The target is the PRC barrel domain of ribosome maturation factor RimM from Psychrobacter sp.

Target sequence: EDEYYWSDLVGLSVINKQDECLGTVKELFETGAHPIMKVVPSQDSIDDEPRMIPWHKQTVDVVDLAAGRMVVDWERDF

Starting antibody Fv, numbered sequentially along each chain: VH: QVQLVQSGAEVKKPGASVKVSCKASGYSFAFAPIHWVRQAPGQGLEWMGYIYAKYDEIKYNEKFKGKATMTSDTSASTAYMELSSLRSDDTAVYYCARPSPSSLALLYWGQGTTVTVSS VL: DIVMTQSPSTLSASVGDRVTITCKASQSISDFLAWYQQKPGKAPKLLISDATTLQSGVPSRFSGSGSGTEFTLTISSLQPDDFATYFCQQHATLPYTFGQGTKLEIK

Modelled complex:
Amino acid sequence: EDEYYWSDLVGLSVINKQDECLGTVKELFETGAHPIMKVVPSQDSIDDEPRMIPWHKQTVDVVDLAAGRMVVDWERDF
Amino acid sequence: QVQLVQSGAEVKKPGASVKVSCKASGYSFAFAPIHWVRQAPGQGLEWMGYIYAKYDEIKYNEKFKGKATMTSDTSASTAYMELSSLRSDDTAVYYCARPSPSSLALLYWGQGTTVTVSS
Amino acid sequence: DIVMTQSPSTLSASVGDRVTITCKASQSISDFLAWYQQKPGKAPKLLISDATTLQSGVPSRFSGSGSGTEFTLTISSLQPDDFATYFCQQHATLPYTFGQGTKLEIK
Repeated sequence: EDEYYWSDLVGLSVINKQDECLGTVKELFETGAHPIMKVVPSQDSIDDEPRMIPWHKQTVDVVDLAAGRMVVDWERDF
Repeated sequence: QVQLVQSGAEVKKPGASVKVSCKASGYSFAFAPIHWVRQAPGQGLEWMGYIYAKYDEIKYNEKFKGKATMTSDTSASTAYMELSSLRSDDTAVYYCARPSPSSLALLYWGQGTTVTVSS
Repeated sequence: DIVMTQSPSTLSASVGDRVTITCKASQSISDFLAWYQQKPGKAPKLLISDATTLQSGVPSRFSGSGSGTEFTLTISSLQPDDFATYFCQQHATLPYTFGQGTKLEIK
């Protein structure tokens, strides 16, 4: 039941469960049944690939606004 | 590499049903939706809906509600689409497709399954 | 539903020509637009995602432009392999919708 404003999520580093940085949340948008995070490469990210990662409780494990990061169940090749 | 392989062509009579399969490989099946797109002979493309196994999420184009039923079997990495109460205007090629990892555009396509409904 | 209208429906051109296909959305779709190429008997092939992003392995003579309601696919120097039907598709709002297609015939 954690609720976040989308503006709070923009700029967070997105880390997967393998401790790999997938990038930084650039924006969120809704095109269907759930919002999508557009995650763009950052200086610390593992590659230069943008990613579309669902904003969904079954994907987003932890949101740590103070640390500026979130943890997602998403592999680099998804 | 991502690959979608569909079941073979079907010839059916009006009133019958057909179930088309789409077997996925090269990625974790549940982590991307499978979309279905139809193309009637000599016509354009129509989006029918998607099934997203990780989220137990199915969305239908309203045009096909009641006609199409989408299911999946994650252990077999296979999506299915069943068409019921077939009519001659259900004759089409039916494609499964999966979006790109970096956009929602449909990057990976099955080879298509031709369903022919004739009396 | 968002209606996607392509023009022209049929286009005849010669090898080496610059060709332009347009796609208009009935309401703003931001940049959530894809372009596909389809040859007879084949599945569609993604050319352009997000209005302007060229897919890997697609020749650089293809380009996309536009945002909001008007979009353009351009082939800078037409090759024989480009004879096909082209579709635009929006993924901004369910149901996703395709344009009616543009058949490119090479003279």

Every structure and outcome here is computed rather than measured, with each effect judged by how a prediction model scores the interface.

Q: Heavy Leu104, in CDR-H3, rests against target Phe29 and Thr31. What does p.Leu104Gln do?

A: The mutant ranks worse than its parent, the starting design, which is kept. It cannot be placed reliably on the target, so its contacts are unknown, but a polar amide probably suits this patch less than leucine does.

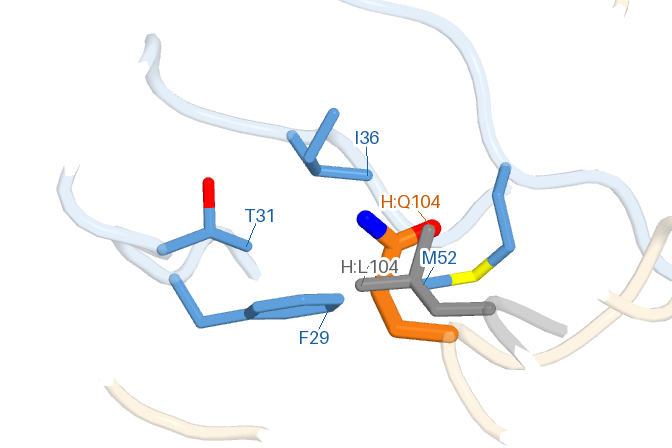
Heavy p.Leu104Gln, with the old side chain gray, the new one orange, and target Phe29, Thr31, Ile36 and Met52 blue. Only one of the repeated predictions is pictured each time, with dashes for its possible hydrogen bonds; the discussion ignores those that don't recur across predictions.

Q: Heavy Pro101, in CDR-H3, shares a backbone-to-backbone hydrogen bond with target Met52. How does p.Pro101Gly fare?

A: Predicted binding is about the same, and the parent stays. Glycine keeps that bond and adds one to the backbone of target Phe78, suggesting that the proline ring is dispensable.

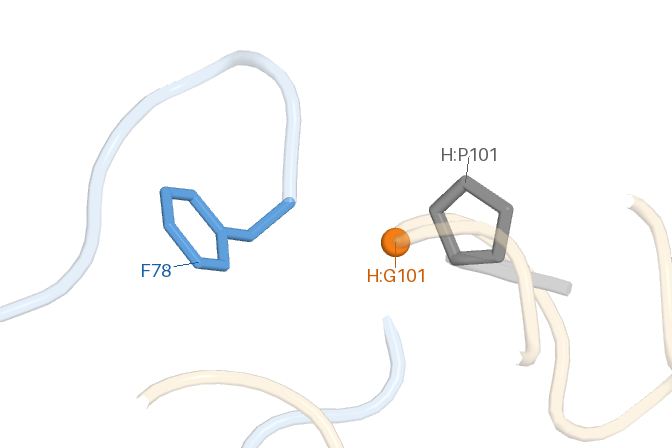
Heavy p.Pro101Gly beside target Phe78.

Q: Light Phe32, in CDR-L1, lies against target Phe29. What follows from p.Phe32Asn?

A: The mutant ranks about level with the parent and is set aside. Asparagine still touches target Phe29, so an aromatic ring seems unnecessary here.

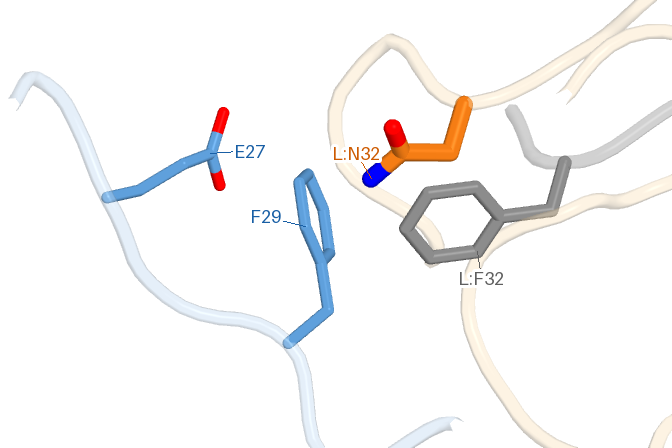
Light p.Phe32Asn with target Glu27 and Phe29.

Q: Heavy Lys54, in CDR-H2, hydrogen bonds to the backbone of target Gln58 and forms a salt bridge with target Asp73. Light Phe32 touches target Phe29, and light Tyr96, in CDR-L3, grazes target Thr31. What if heavy p.Lys54Tyr, light p.Phe32Arg and light p.Tyr96Trp come together?

A: This is a far better predicted binder, and it becomes the parent. Heavy Tyr54 gives up the salt bridge but lies against target Gln58, with hydrogen bonds involving the backbone of each. Light Arg32 keeps the contact with target Phe29 and pairs with target Glu27, while light Trp96 makes no lasting contact. The first two look like the useful mutations, but this mutant cannot separate their effects.

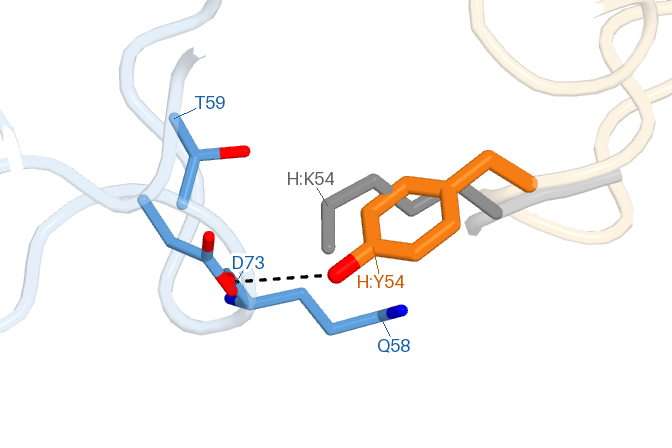
Heavy p.Lys54Tyr with target Gln58, Thr59 and Asp73.

Q: Heavy Lys59, in CDR-H2, leans on target Ala33. Does p.Lys59His matter?

A: Hardly, by the score, so lysine stays. Histidine has no consistent partner, but heavy Glu57 now touches target Ala33, perhaps making up the difference.

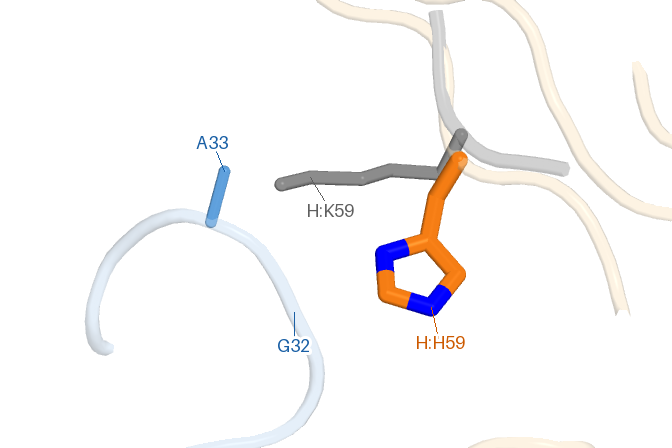
Heavy p.Lys59His near target Gly32 and Ala33.

Q: Heavy Tyr55, in CDR-H2, nestles against target Pro54, His56 and Gln58 and hydrogen bonds to target Thr59. What happens when p.Tyr55Phe removes its hydroxyl?

A: The mutation is predicted to impair binding and is dropped. Phenylalanine keeps the packing and also reaches target His34, which makes the missing bond to target Thr59 the likely cost.

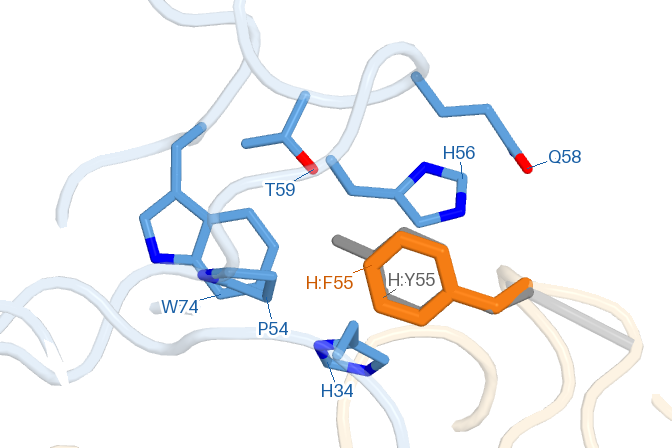
Heavy p.Tyr55Phe among target His34, Pro54, His56, Gln58, Thr59 and Trp74.

Q: How does heavy p.Tyr55His do, placing a smaller, polar ring where tyrosine meets target Pro54, His56, Gln58 and Thr59?

A: It ranks far worse, and tyrosine remains. Histidine touches target His34, Pro54 and His56 but loses both target Gln58 and Thr59. The site appears to need tyrosine's reach as well as its hydroxyl.

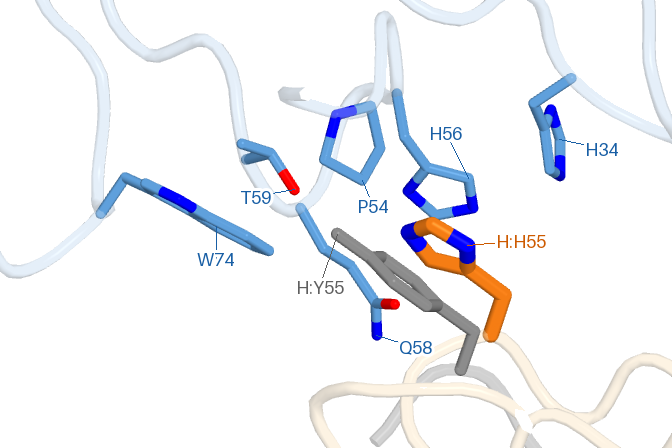
Heavy p.Tyr55His among target His34, Pro54, His56, Gln58, Thr59 and Trp74.

Q: Heavy Tyr54 holds target Gln58 through packing and hydrogen bonds. What is the effect of p.Tyr54Asp?

A: It is predicted to destabilize the complex greatly, so the parent stands. Aspartate only brushes target Gln58. It is probably too short to replace the ring, and its charge may be unwelcome near target Asp73.

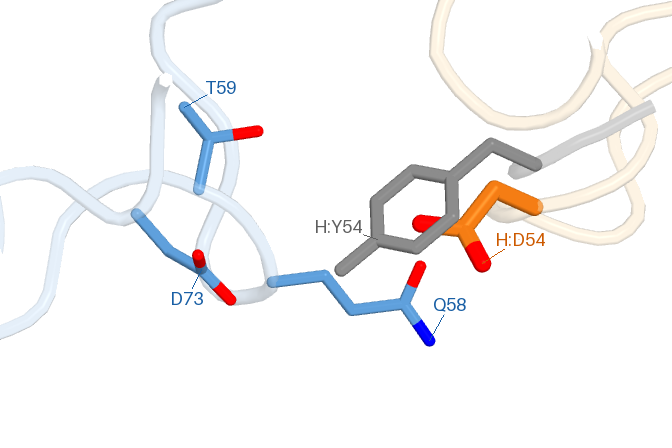
Heavy p.Tyr54Asp with target Gln58, Thr59 and Asp73.

Q: Heavy Tyr55 bonds to target Thr59, light Arg32 pairs with target Glu27, and light Leu94, in CDR-L3, shares a backbone hydrogen bond with target Thr31. What comes of combining heavy p.Tyr55Phe, light p.Arg32His and light p.Leu94Phe?

A: The result is a poorer predicted binder and is discarded. All three polar links disappear, although each new ring finds packing, light Phe94 against target Thr31 and Gly32. The heavy mutation is unfavorable alone, so the share of the light mutations is unclear.

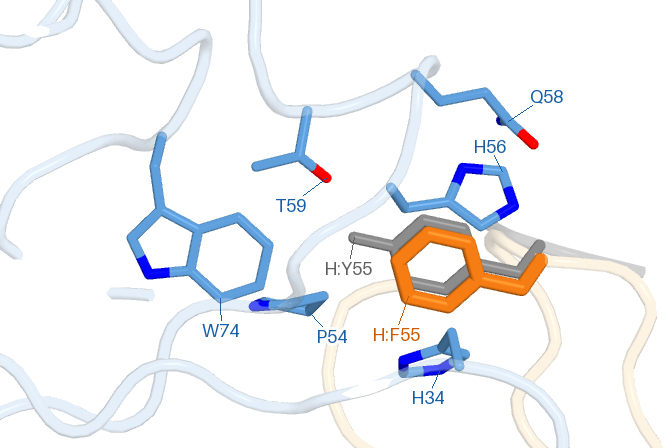
Heavy p.Tyr55Phe in the combined mutant, with target His34, Pro54, His56, Gln58, Thr59 and Trp74.

Q: Light Arg32 rests on target Phe29 while forming its salt bridge with target Glu27. How does p.Arg32Trp compare?

A: It is inferior by the score, and arginine is retained. Tryptophan spreads over target Glu27, Phe29 and Lys38, and light Asp50 gains a salt bridge to that lysine. Apparently these do not repay the loss of arginine's charge pairing.

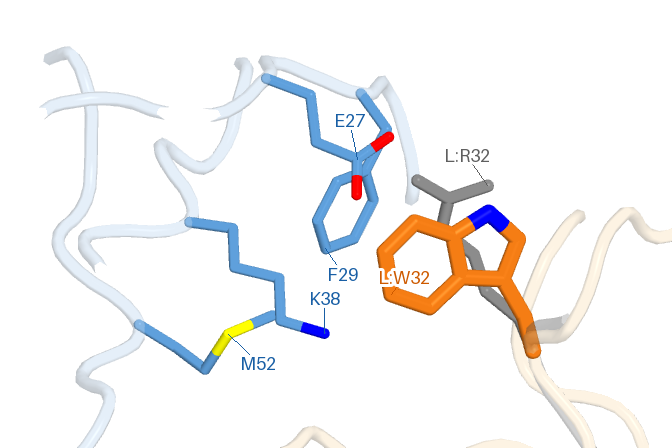
Light p.Arg32Trp with target Glu27, Phe29, Lys38 and Met52.

Q: Heavy Tyr52 skims target Pro54 and Trp74, heavy Tyr55 engages target Pro54, His56, Gln58 and Thr59, and heavy Ser103 just reaches target Met52. What about heavy p.Tyr52Phe, p.Tyr55Ala and p.Ser103Val together?

A: The mutant ranks far worse and is not kept. No dependable binding position emerges. Losing the heavy Tyr55 ring is a plausible cause, given the earlier mutants there, but the other mutations may contribute.

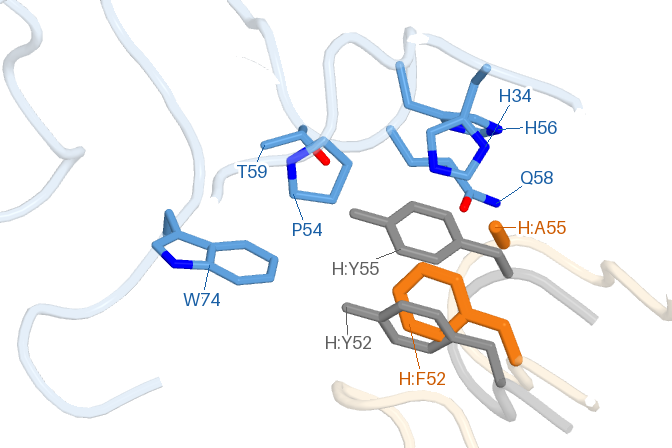
Heavy p.Tyr55Ala and p.Tyr52Phe with target His34, Pro54, His56, Gln58, Thr59 and Trp74.

Q: Heavy Phe31, in CDR-H1, sits against target Phe78. What does adding a hydroxyl through p.Phe31Tyr do?

A: It leaves predicted binding essentially unchanged, and the parent stays. Tyrosine makes the same contact, and its hydroxyl seems to find no partner.

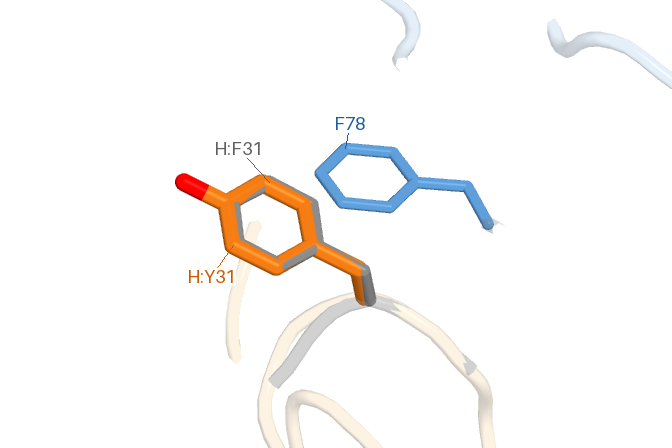
Heavy p.Phe31Tyr beside target Phe78.

Q: Heavy Phe31 touches target Phe78, while heavy Pro101 bonds to the backbone of target Met52 and heavy Ser103 grazes that residue. How do heavy p.Phe31Ile, p.Pro101Met and p.Ser103Met fare jointly?

A: They are predicted to impair binding severely, and the combination is dropped. The modelled placement is too uncertain for contacts to show which mutation is responsible.

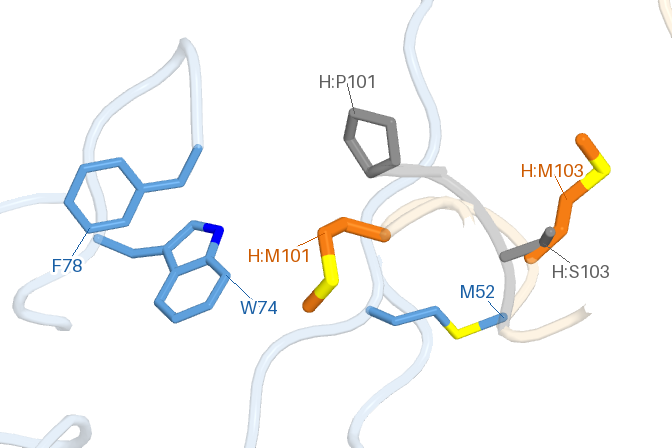
Heavy p.Pro101Met and p.Ser103Met with target Met52, Trp74 and Phe78.

Q: Heavy Ser103, in CDR-H3, has only glancing contact with target Met52. What does p.Ser103Val do alone?

A: It gives a poorer predicted binder, so serine stays. Valine does settle against target Met52, and the contacts do not explain the decline. Possibly the loop prefers a small or polar residue.

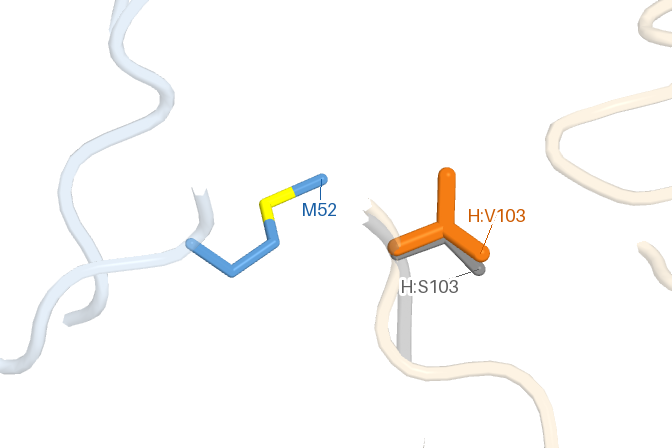
Heavy p.Ser103Val beside target Met52.

Q: Heavy Phe31 offers target Phe78 an uncharged ring. What happens with p.Phe31Arg?

A: The mutation is predicted to improve binding and joins the parent. Arginine still lies against target Phe78 and adds a salt bridge to target Asp73 and a hydrogen bond to its backbone. Heavy Tyr54 now bonds to that aspartate too. The gain probably comes from engaging the acid while preserving the packing.

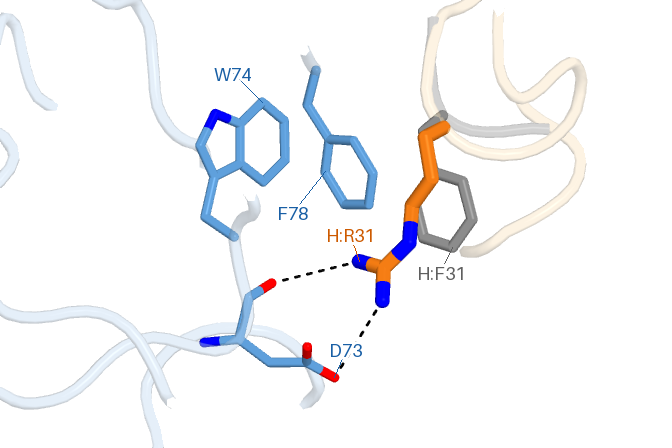
Heavy p.Phe31Arg with target Asp73, Trp74 and Phe78.

Q: Heavy Pro101 still meets target Met52 backbone to backbone. How does p.Pro101Met do by itself?

A: It ranks slightly better and is carried forward. Methionine keeps the bond and reaches target Trp74 and Phe78, while heavy Ser102 gains hydrogen bonds to target Glu49 and the backbone of target Pro50. A flexible, nonpolar chain against aromatic rings may explain the small gain. The earlier combination containing this mutation therefore probably suffers from its other changes or their interplay.

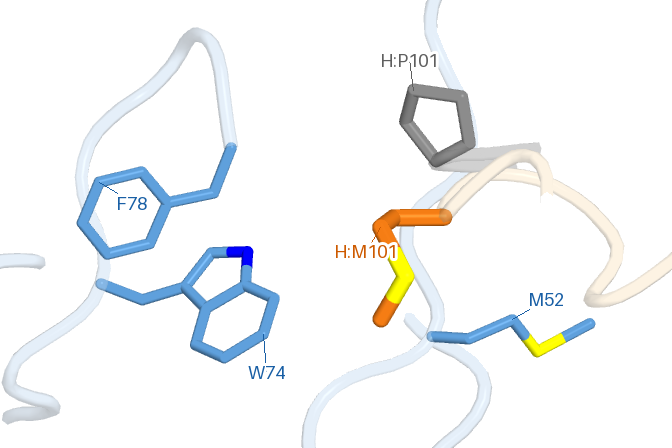
Heavy p.Pro101Met with target Met52, Trp74 and Phe78.

Q: Light His91, in CDR-L3, lightly brushes target Thr31. What does p.His91Gln change?

A: The ranking scarcely moves, and histidine is kept. Glutamine has no persistent contact with the target, suggesting that this position contributes little directly.

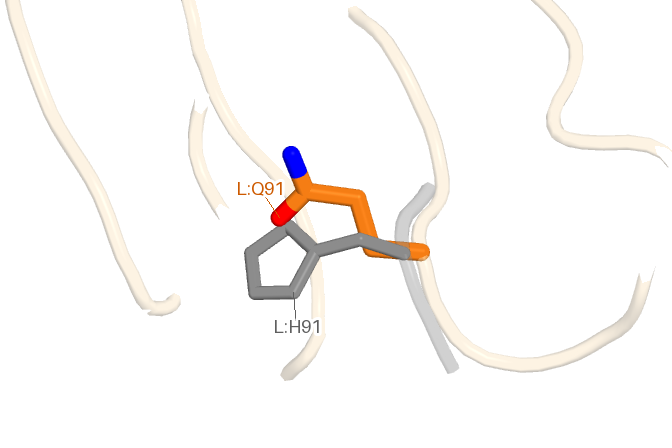
Light p.His91Gln, with no target residue near enough to draw.

The best design overall carries heavy p.Phe31Arg, p.Lys54Tyr and p.Pro101Met with light p.Phe32Arg and p.Tyr96Trp. It is a far better predicted binder than the start, and its interface is modelled with confidence.

Final design: VH: QVQLVQSGAEVKKPGASVKVSCKASGYSFARAPIHWVRQAPGQGLEWMGYIYAYYDEIKYNEKFKGKATMTSDTSASTAYMELSSLRSDDTAVYYCARPSMSSLALLYWGQGTTVTVSS VL: DIVMTQSPSTLSASVGDRVTITCKASQSISDRLAWYQQKPGKAPKLLISDATTLQSGVPSRFSGSGSGTEFTLTISSLQPDDFATYFCQQHATLPWTFGQGTKLEIK

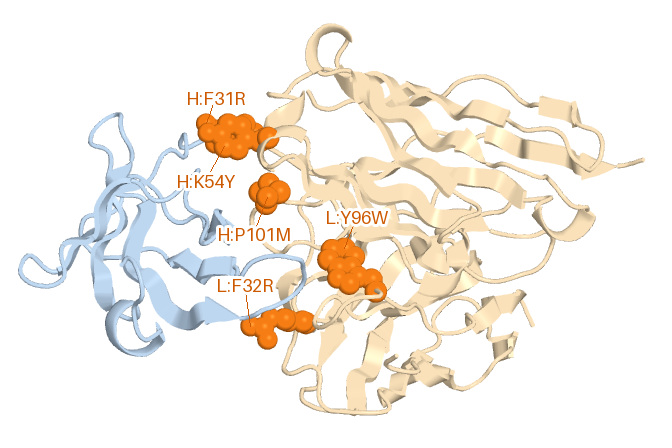
The final complex, with the target pale blue, the binder pale orange and the side chains that differ from the start as orange spheres.

Against this target, the predictions favor tyrosines at heavy 54 and 55, the first holding target Gln58 and the second covering target Pro54 and His56 while bonding to target Thr59. They also favor arginines at heavy 31 and light 32, each resting on a target phenylalanine and pairing with a nearby acid, target Asp73 and Glu27 respectively. In CDR-H3 they prefer nonpolar leucine at heavy 104 against target Phe29 and Met52, serine at heavy 103 and, by a small margin, methionine at heavy 101, whose backbone bonds to target Met52.

The changes to avoid, by the same predictions, are a short acid at heavy 54, loss of the hydroxyl or full ring at heavy 55, a polar amide at heavy 104, valine at heavy 103, and tryptophan in place of arginine at light 32. Extra packing alone is an unreliable route to better predicted binding here, especially when it displaces a hydrogen bond or salt bridge.